The target is a C2H2-type domain-containing protein: MLTIDCKDVLSIKNELLVYVADKVAAIPTLKQHQFTLSTFDDDDIIDADLVISAIKEYLDSIDEGKNFAVISNDRKINITSISGRVIERESVEQSEMFTCTHCGFVTRYQVELNVHMRIHYL

The starting binder is a nanobody (VHH): EVQLVESGGGLVQPGGSLRLSCTASGMISFIFSMGWYRQAPGNQRELAATILFSGRTKYADSVKGRFTISRDKNTVYLQMNSLKPEDTAVYYCHLVMLSGDDGFEDYWGQGTQVTVSS

Predicted complex (target, then binder):
């Protein structure tokens, strides 16, 4: 089990969780300002280096990679703002349905669209 | 609430094939993954296969190359080829889905019996 502290990136916590959990094939759990990754198979171990890499990849995809440090200690990963950078969240009252402009994929969930869009870019 | 209904189990000879299906119904939100676990008598429940929303798949080593998982909207399928007696188990549908204040939660089907015997 790995825990990721998203205190400095709360606005993208859900997108990070979904992206990272999918990338490393882990089960996501969300609490307050952190998320936890668990294994599908009890015999597996989640590699913290792969999780850190996935977090950095996501941050780079939104042009924020240089603004945040990603550091692990004792099965906990902290995402810390280097310069006090705060990622602003766009309004969610745009629509009850969200549509991918690349392929026409439609969802009721902003987090699903956001991660879907990053998969297109990456 | 969410309900998972499995079908497609049964009795088959070694080397045979079966196709399992599981449909999620009720209050469906963002499905992160759907998959199959199996439990033989006296054993712990173990992963057989799962498919994530991106299309990424994960298989147990014991079924890799013989089983194929796929998903169409709220329904997951498990194509089981070259079945062996060791595949005899109750197969449970597993759903990981976004749920309100708690983030993601997992849900389980009632199970369908697969028996591989001559």
């Amino acid at each position: 089990m790995l825990t990721i502290d998203c205190k400095d990136v709360l606005s993208i916590k859900n997108e990070l969780l979904v992206y990272v959990a999918d990338k490393v094939a882990a089960i996501p759990t969300l609490k307050q300002h952190q998320f936890t990754l668990s294994t599908f198979d009890d015999d597996d171990i989640i590699d913290a280096d792969l999780v850190i890499s996935a977090i950095k990849e996501y941050l780079d995809s939104i042009d924020e990679g240089k603004n945040f440090a990603v550091i692990s200690n004792d099965r906990k990963i902290n995402i810390t703002s280097i310069s006090g950078r705060v990622i602003e969240r766009e309004s969610v009252e745009q629509s009850e349905m969200f549509t991918c402009t690349h392929c026409g994929f439609v969802t009721r969930y902003q987090v699903e669209l956001n991660v879907h869009m990053r998969i297109h870019y990456l | 609430e969410v309900q998972l209904v499995e079908s497609g189990g049964g009795l088959v000879q070694p080397g045979g094939s079966l196709r399992l299906s599981c449909t999620a119904s009720g209050m469906i939100s963002f499905i992160f993954s759907m998959g199959w676990y199996r439990q033989a008598p006296g054993n712990q429940r173990e992963l057989a296969a799962t498919i994530l929303f991106s299309g990424r798949t994960k298989y147990a080593d014991s079924v890799k190359g013989r089983f194929t998982i796929s998903r169409d909207k709220n329904t997951v399928y498990l194509q089981m080829n070259s079945l062996k007696p060791e595949d005899t188990a109750v197969y449970y549908c597993h759903l990981v889905m976004l749920s309100g204040d708690d983030g993601f939660e997992d849900y389980w089907g009632q199970g369908t019996q697969v028996t591989v015997s001559s």

Residues are numbered sequentially along each chain, not by an antibody scheme. All structures and binding effects described here are predictions, and nothing has been measured.

The site centres on a target helix bearing Asn14, Leu17, Val18, Ala21 and Asp22. Around it lie a strand with Ile27, Pro28 and Leu30, a loop with Phe40, Asp41 and Asp44, and the loop residue Tyr109, which leads into a helix bearing Val111, Glu112, Val115 and Ile119. The nanobody meets this surface with its three binding loops, CDR1 to CDR3, and part of its framework. Each round mutates the incumbent, the best design so far.

## Round 1: Ser29Pro

Binder Ser29, in CDR1, rests against target Tyr109. What does Ser29Pro do?

The variant ranks about the same and is not kept. Proline still meets Tyr109, suggesting that this contact does not need serine's hydroxyl. Elsewhere, binder Asp101 gains a hydrogen bond to target Asn14, while binder Phe30 leaves Tyr109.

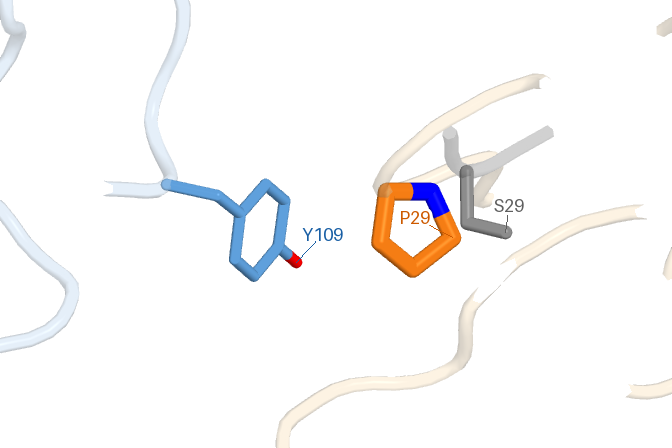
Ser29Pro beside target Tyr109, with the old side chain in gray, the new one in orange and the target's residues in blue. Dashes in these pictures mark polar contacts in a single prediction; the description keeps to bonds found in a majority of the models.

## Round 2: Leu52Phe

In CDR2, Leu52 sits among target Asp22, Ala25 and Phe40. How does Leu52Phe fare?

It is computed to be highly unfavorable and is dropped. The binder shifts, and the ring meets target Ala25, Ala26 and Ile27. Binder Ser33 loses its contact with target Phe40, and binder Tyr37 its hydrogen bond to that residue's backbone. The ring is probably too bulky for leucine's place.

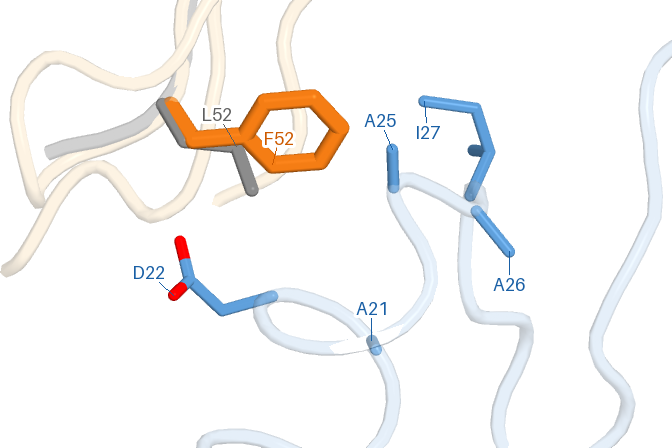
Leu52Phe with target Ala21, Asp22, Ala25, Ala26 and Ile27, the old binder overlaid on the new pose.

## Round 3: Leu98Tyr

Leu98, in CDR3, leans on target Tyr109. What follows from Leu98Tyr?

The modelled interaction gets stronger, and this variant becomes the incumbent. The new tyrosine keeps the Tyr109 contact, reaches target Val111 and hydrogen-bonds to target Asn14. Its broader coverage apparently outweighs the loss of a salt bridge between binder Arg56 and target Asp22.

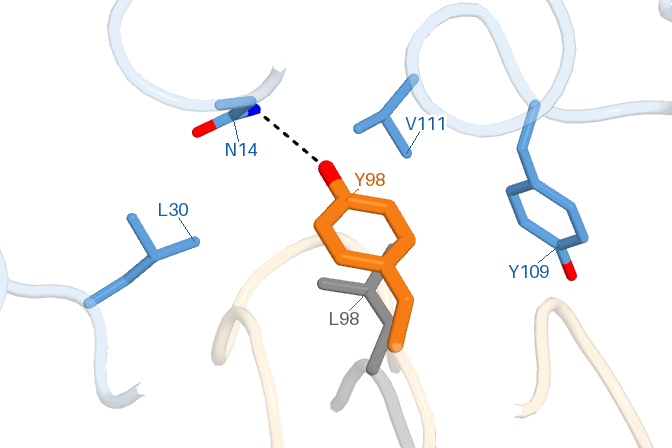
Leu98Tyr with target Asn14, Leu30, Tyr109 and Val111.

## Round 4: Thr50Leu

Thr50 of CDR2 touches target Phe40. How does Thr50Leu compare?

It ranks worse, so threonine stays. Leucine also touches Phe40, but the pose moves, separating binder Phe32 from target Val18 and binder Tyr98 from target Val111. The longer side chain may push the binder out of position.

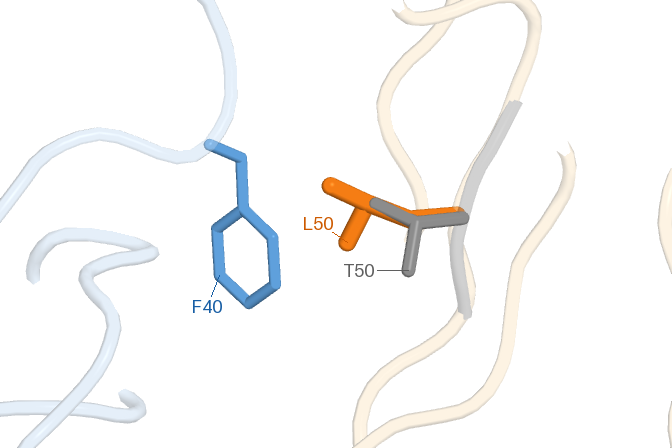
Thr50Leu with target Phe40, the old binder overlaid on the new pose.

## Round 5: Leu52Phe with Tyr98

Binder Leu52 still contacts target Asp22, Ala25 and Phe40. What does Leu52Phe do now that the incumbent carries Tyr98?

The modelled interaction gets much weaker, and leucine is retained. This time the ring keeps leucine's partners, yet binder Ser33 and Tyr37 again lose their hold on Phe40, and binder Leu47 parts from target Asp41. Both attempts suggest that extra bulk here disturbs how neighboring residues meet the target's Phe40 loop.

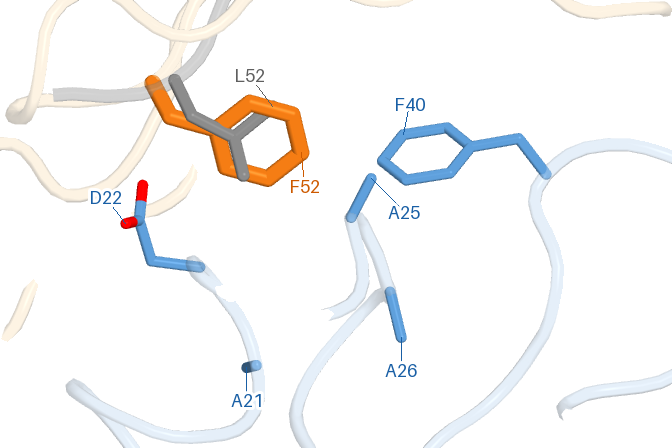
Leu52Phe with target Ala21, Asp22, Ala25, Ala26 and Phe40.

## Round 6: Lys58Asp

Lys58, in CDR2, lies against target Phe40 and forms a salt bridge with target Asp44. What is the effect of Lys58Asp?

The design ranks far worse and is discarded. Its position on the target cannot be predicted reliably, so the new contacts are unknown. A likely cause is that a short, negative side chain faces Asp44 where a long, positive one had paired with it.

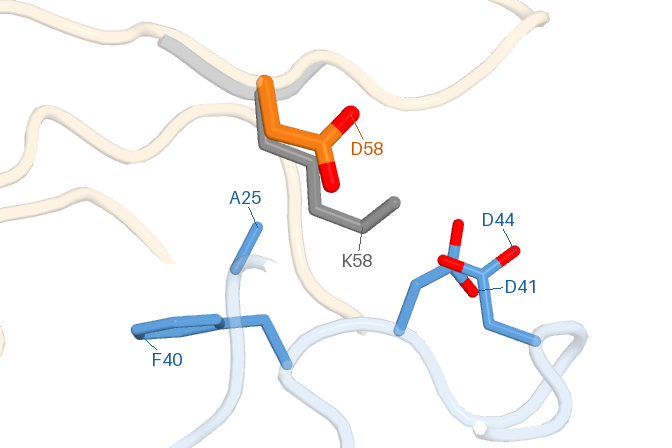
Lys58Asp with target Ala25, Phe40, Asp41 and Asp44, the variant overlaid on the earlier pose.

## Round 7: Phe30His

CDR1's Phe30 contacts target Val18 and Glu112, on separate helices. What happens with Phe30His?

This mutation is computed to be very unfavorable and is not adopted. No dependable pose emerges. Histidine is smaller and more polar than phenylalanine, and may be a poor cover for Val18 and the carbon chain of Glu112.

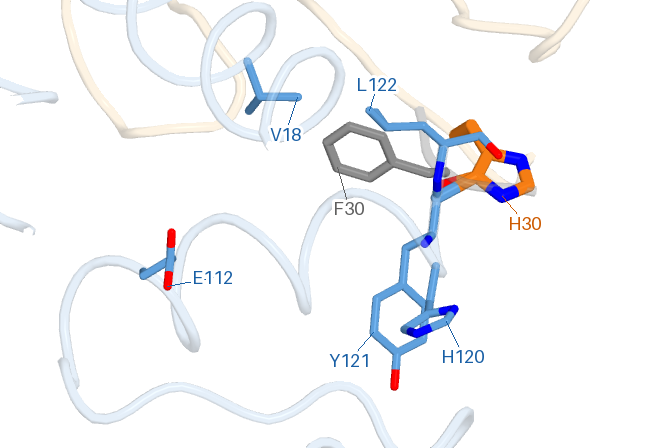
Phe30His with target Val18, Glu112, His120, Tyr121 and Leu122.

## Round 8: Phe104Leu

Phe104, in CDR3, sits on a hydrophobic patch of target Leu17, Val18, Pro28 and Leu30. Where does Phe104Leu rank?

It ranks far worse, leaving the incumbent in place, and its binding geometry is uncertain. Since leucine is also hydrophobic, the patch probably needs the reach and broad face of the ring, which spans helix and strand.

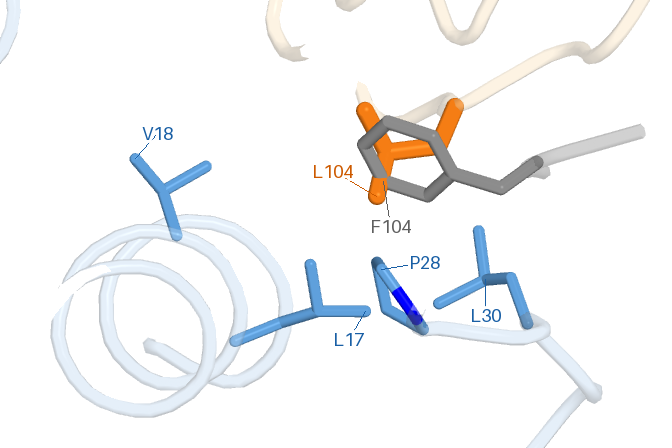
Phe104Leu with target Leu17, Val18, Pro28 and Leu30.

## Round 9: Tyr98Phe

Binder Tyr98 hydrogen-bonds to target Asn14 and touches target Tyr109 and Val111. What comes of Tyr98Phe, which removes the hydroxyl?

The ranking is essentially unchanged, and tyrosine stays. Phenylalanine rests against Asn14 in place of tyrosine's contacts, and binder Arg56 regains its salt bridge with target Asp22. The hydrogen bond therefore seems dispensable, although the restored bridge may mask its loss.

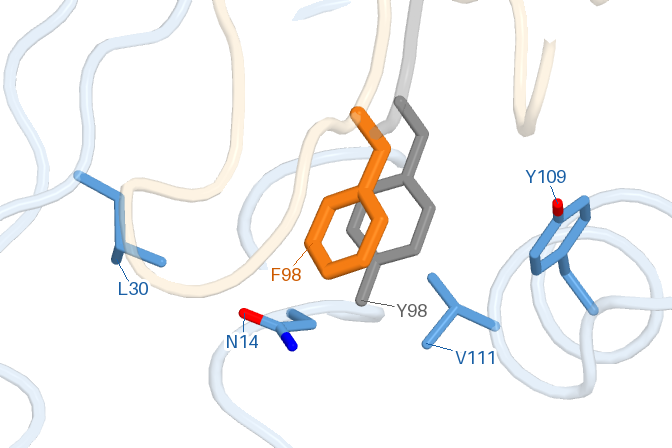
Tyr98Phe with target Asn14, Leu30, Tyr109 and Val111.

## Round 10: Tyr98Asn

The same binder tyrosine links target Asn14, Tyr109 and Val111. How does the design respond to Tyr98Asn?

Its modelled interaction becomes far weaker, and the mutation is rejected. Asparagine trades those contacts for a hydrogen bond to target Glu112. Binder Ser29 also leaves Tyr109, while binder Phe30 picks up target Phe105. With tyrosine and phenylalanine about level, leucine behind and asparagine well behind tyrosine, a large aromatic ring appears to matter more than hydrogen bonding.

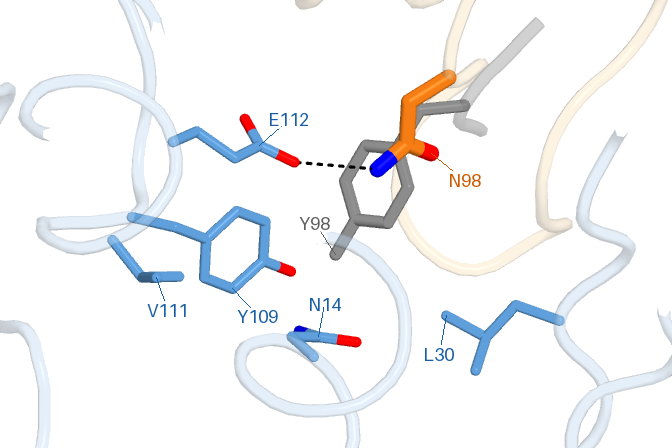
Tyr98Asn with target Asn14, Leu30, Tyr109, Val111 and Glu112.

## Round 11: Phe30Leu

Back in CDR1, Phe30 lies across target Val18 and Glu112. What does Phe30Leu bring?

The change is computed to be unfavorable, so phenylalanine remains. Leucine touches target Glu112 and Val115 and makes a backbone hydrogen bond to Glu112, but no longer meets Val18. The penalty is milder than with histidine, suggesting that hydrophobicity helps here and that the full phenyl ring fits best.

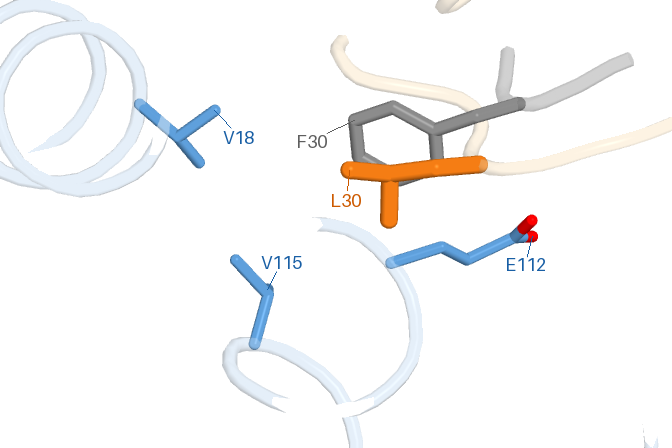
Phe30Leu with target Val18, Glu112 and Val115.

## Round 12: Val96Trp

Val96, in CDR3, only grazes target Pro28. How does Val96Trp turn out?

It ranks much worse and is set aside. Tryptophan does reach target Ile27, so the contacts alone do not explain the result. Its large ring system may be hard to accommodate at the base of the loop.

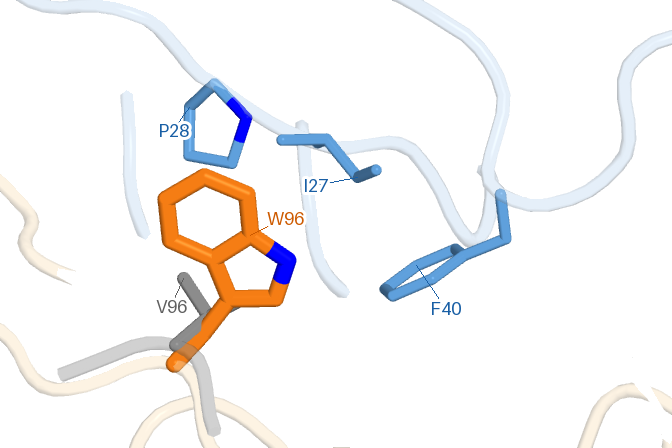
Val96Trp with target Ile27, Pro28 and Phe40.

## Round 13: Phe53Arg

Phe53 of CDR2 nestles against target Val18, Asp22 and Val115. What does Phe53Arg do to the interface?

The modelled interaction weakens sharply, and the incumbent stands. The variant has no trustworthy placement on the target. Arginine could in principle pair with Asp22, but putting a charge between the target's valines probably costs more than such a pair would return.

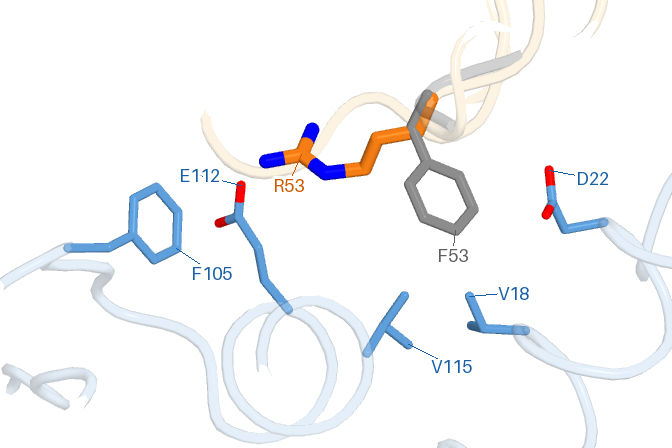
Phe53Arg with target Val18, Asp22, Phe105, Glu112 and Val115, the variant overlaid on the earlier pose.

## Round 14: Ser54Pro

Next along CDR2, Ser54 hydrogen-bonds to target Asp22. What is the result of Ser54Pro?

Proline is computed to be strongly unfavorable and is not carried forward. The bound arrangement is unresolved. Proline has neither a hydroxyl nor a backbone NH to offer Asp22, and its rigid ring may also distort the loop.

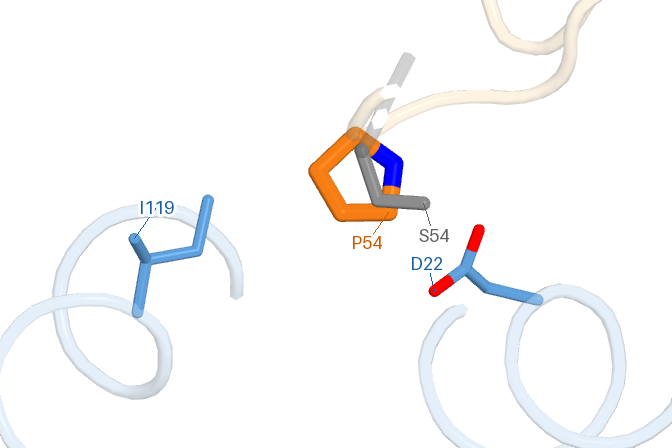
Ser54Pro with target Asp22 and Ile119, the variant overlaid on the earlier pose.

## Round 15: Asp106His

Asp106, in CDR3, makes no consistent contact with the target. How does Asp106His rank?

It ranks better and joins Tyr98 in a new incumbent. Histidine merely brushes target Ile27, too little to explain the gain. Removing a negative charge near a site rich in acidic residues may help, as might a change in the loop's preferred shape.

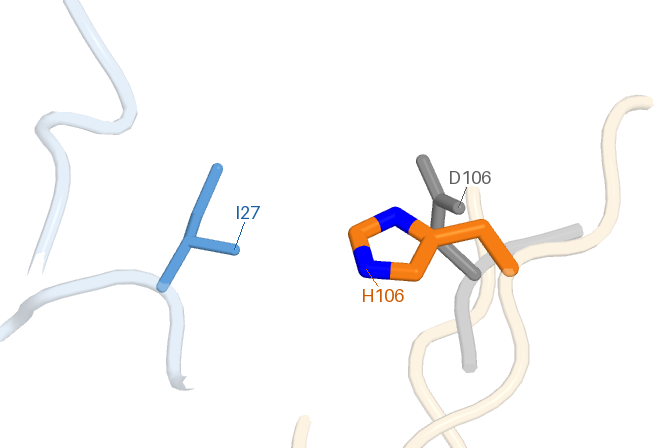
Asp106His with target Ile27.

## Round 16: Val96Ile

Binder Val96 remains in marginal contact with target Pro28. What does the added carbon of Val96Ile do?

The modelled interaction holds about steady, and valine is kept. Isoleucine reaches target Ile27 and Phe40, and binder Ser54 adds a backbone hydrogen bond to target Asp22. However, binder Ser33 and Leu52 lose Phe40, and binder Phe53 loses target Ile119. The gains and losses seem to cancel.

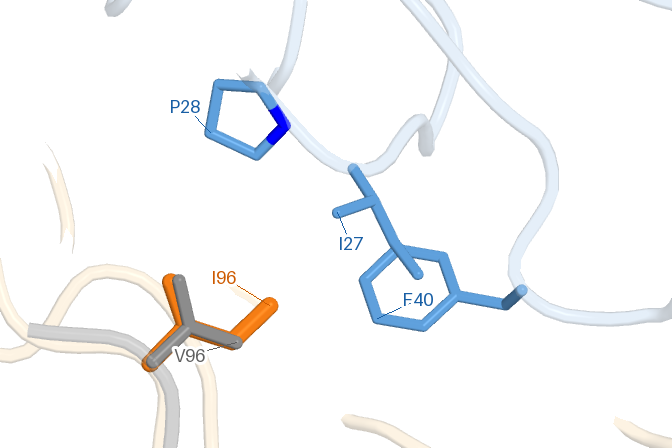
Val96Ile with target Ile27, Pro28 and Phe40.

## Round 17: Gly103Glu

Gly103, in CDR3, lies just within reach of target Leu30. What happens with Gly103Glu?

The mutation is computed to be roughly neutral and is not retained. Glutamate likewise only skims Leu30. Binder Asp102 gains a hydrogen bond to target Asn14 and binder Phe104 meets Leu30, while binder Tyr98 leaves target Tyr109. The position is probably exposed enough to tolerate a side chain.

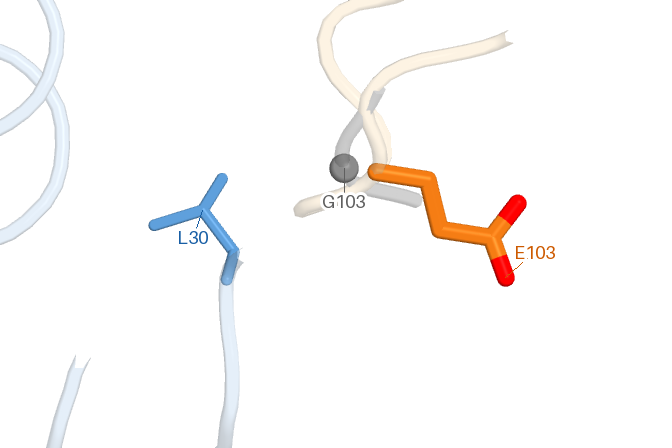
Gly103Glu with target Leu30.

## The resulting design

The best design overall carries Leu98Tyr/Asp106His. It ranks far better than the start, and its interface is predicted with confidence.

Its sequence is: EVQLVESGGGLVQPGGSLRLSCTASGMISFIFSMGWYRQAPGNQRELAATILFSGRTKYADSVKGRFTISRDKNTVYLQMNSLKPEDTAVYYCHLVMYSGDDGFEHYWGQGTQVTVSS

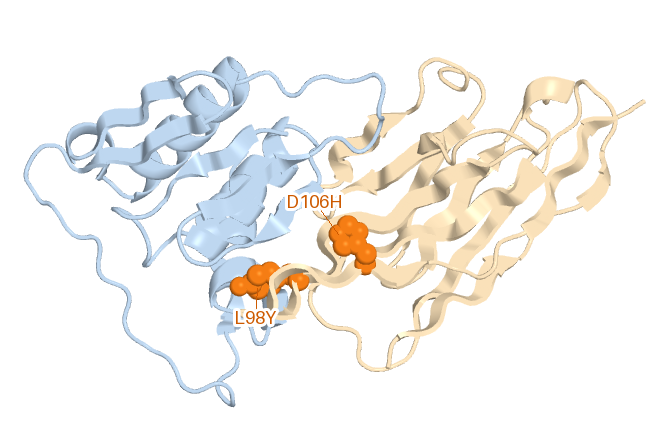
The whole final complex, with the target in pale blue, the binder in pale orange and the Leu98Tyr/Asp106His side chains as orange spheres.

## What this target wants

The predictions favor aromatic side chains over the target's hydrophobic surface. Binder Phe30, Phe53 and Phe104 converge on target Val18, and every replacement tried for them ranks worse. Binder position 98 also prefers a ring, with tyrosine reaching target Asn14, Tyr109 and Val111, and phenylalanine ranking about as well.

The target's acidic residues appear to want complementary partners: a hydrogen-bond donor such as binder Ser54 for Asp22, and a positive side chain such as binder Lys58 for Asp44. At the edge of the interface, histidine is favored over aspartate at binder position 106, for reasons that remain unclear.

Around target Phe40 and Ile27, the predictions favor modest size: binder Thr50, Leu52 and valine or isoleucine at 96, with framework Tyr37 left free to bond to the Phe40 backbone. They argue against crowding this region, giving up the aromatic rings, reversing the charge at binder position 58 or placing proline at 54.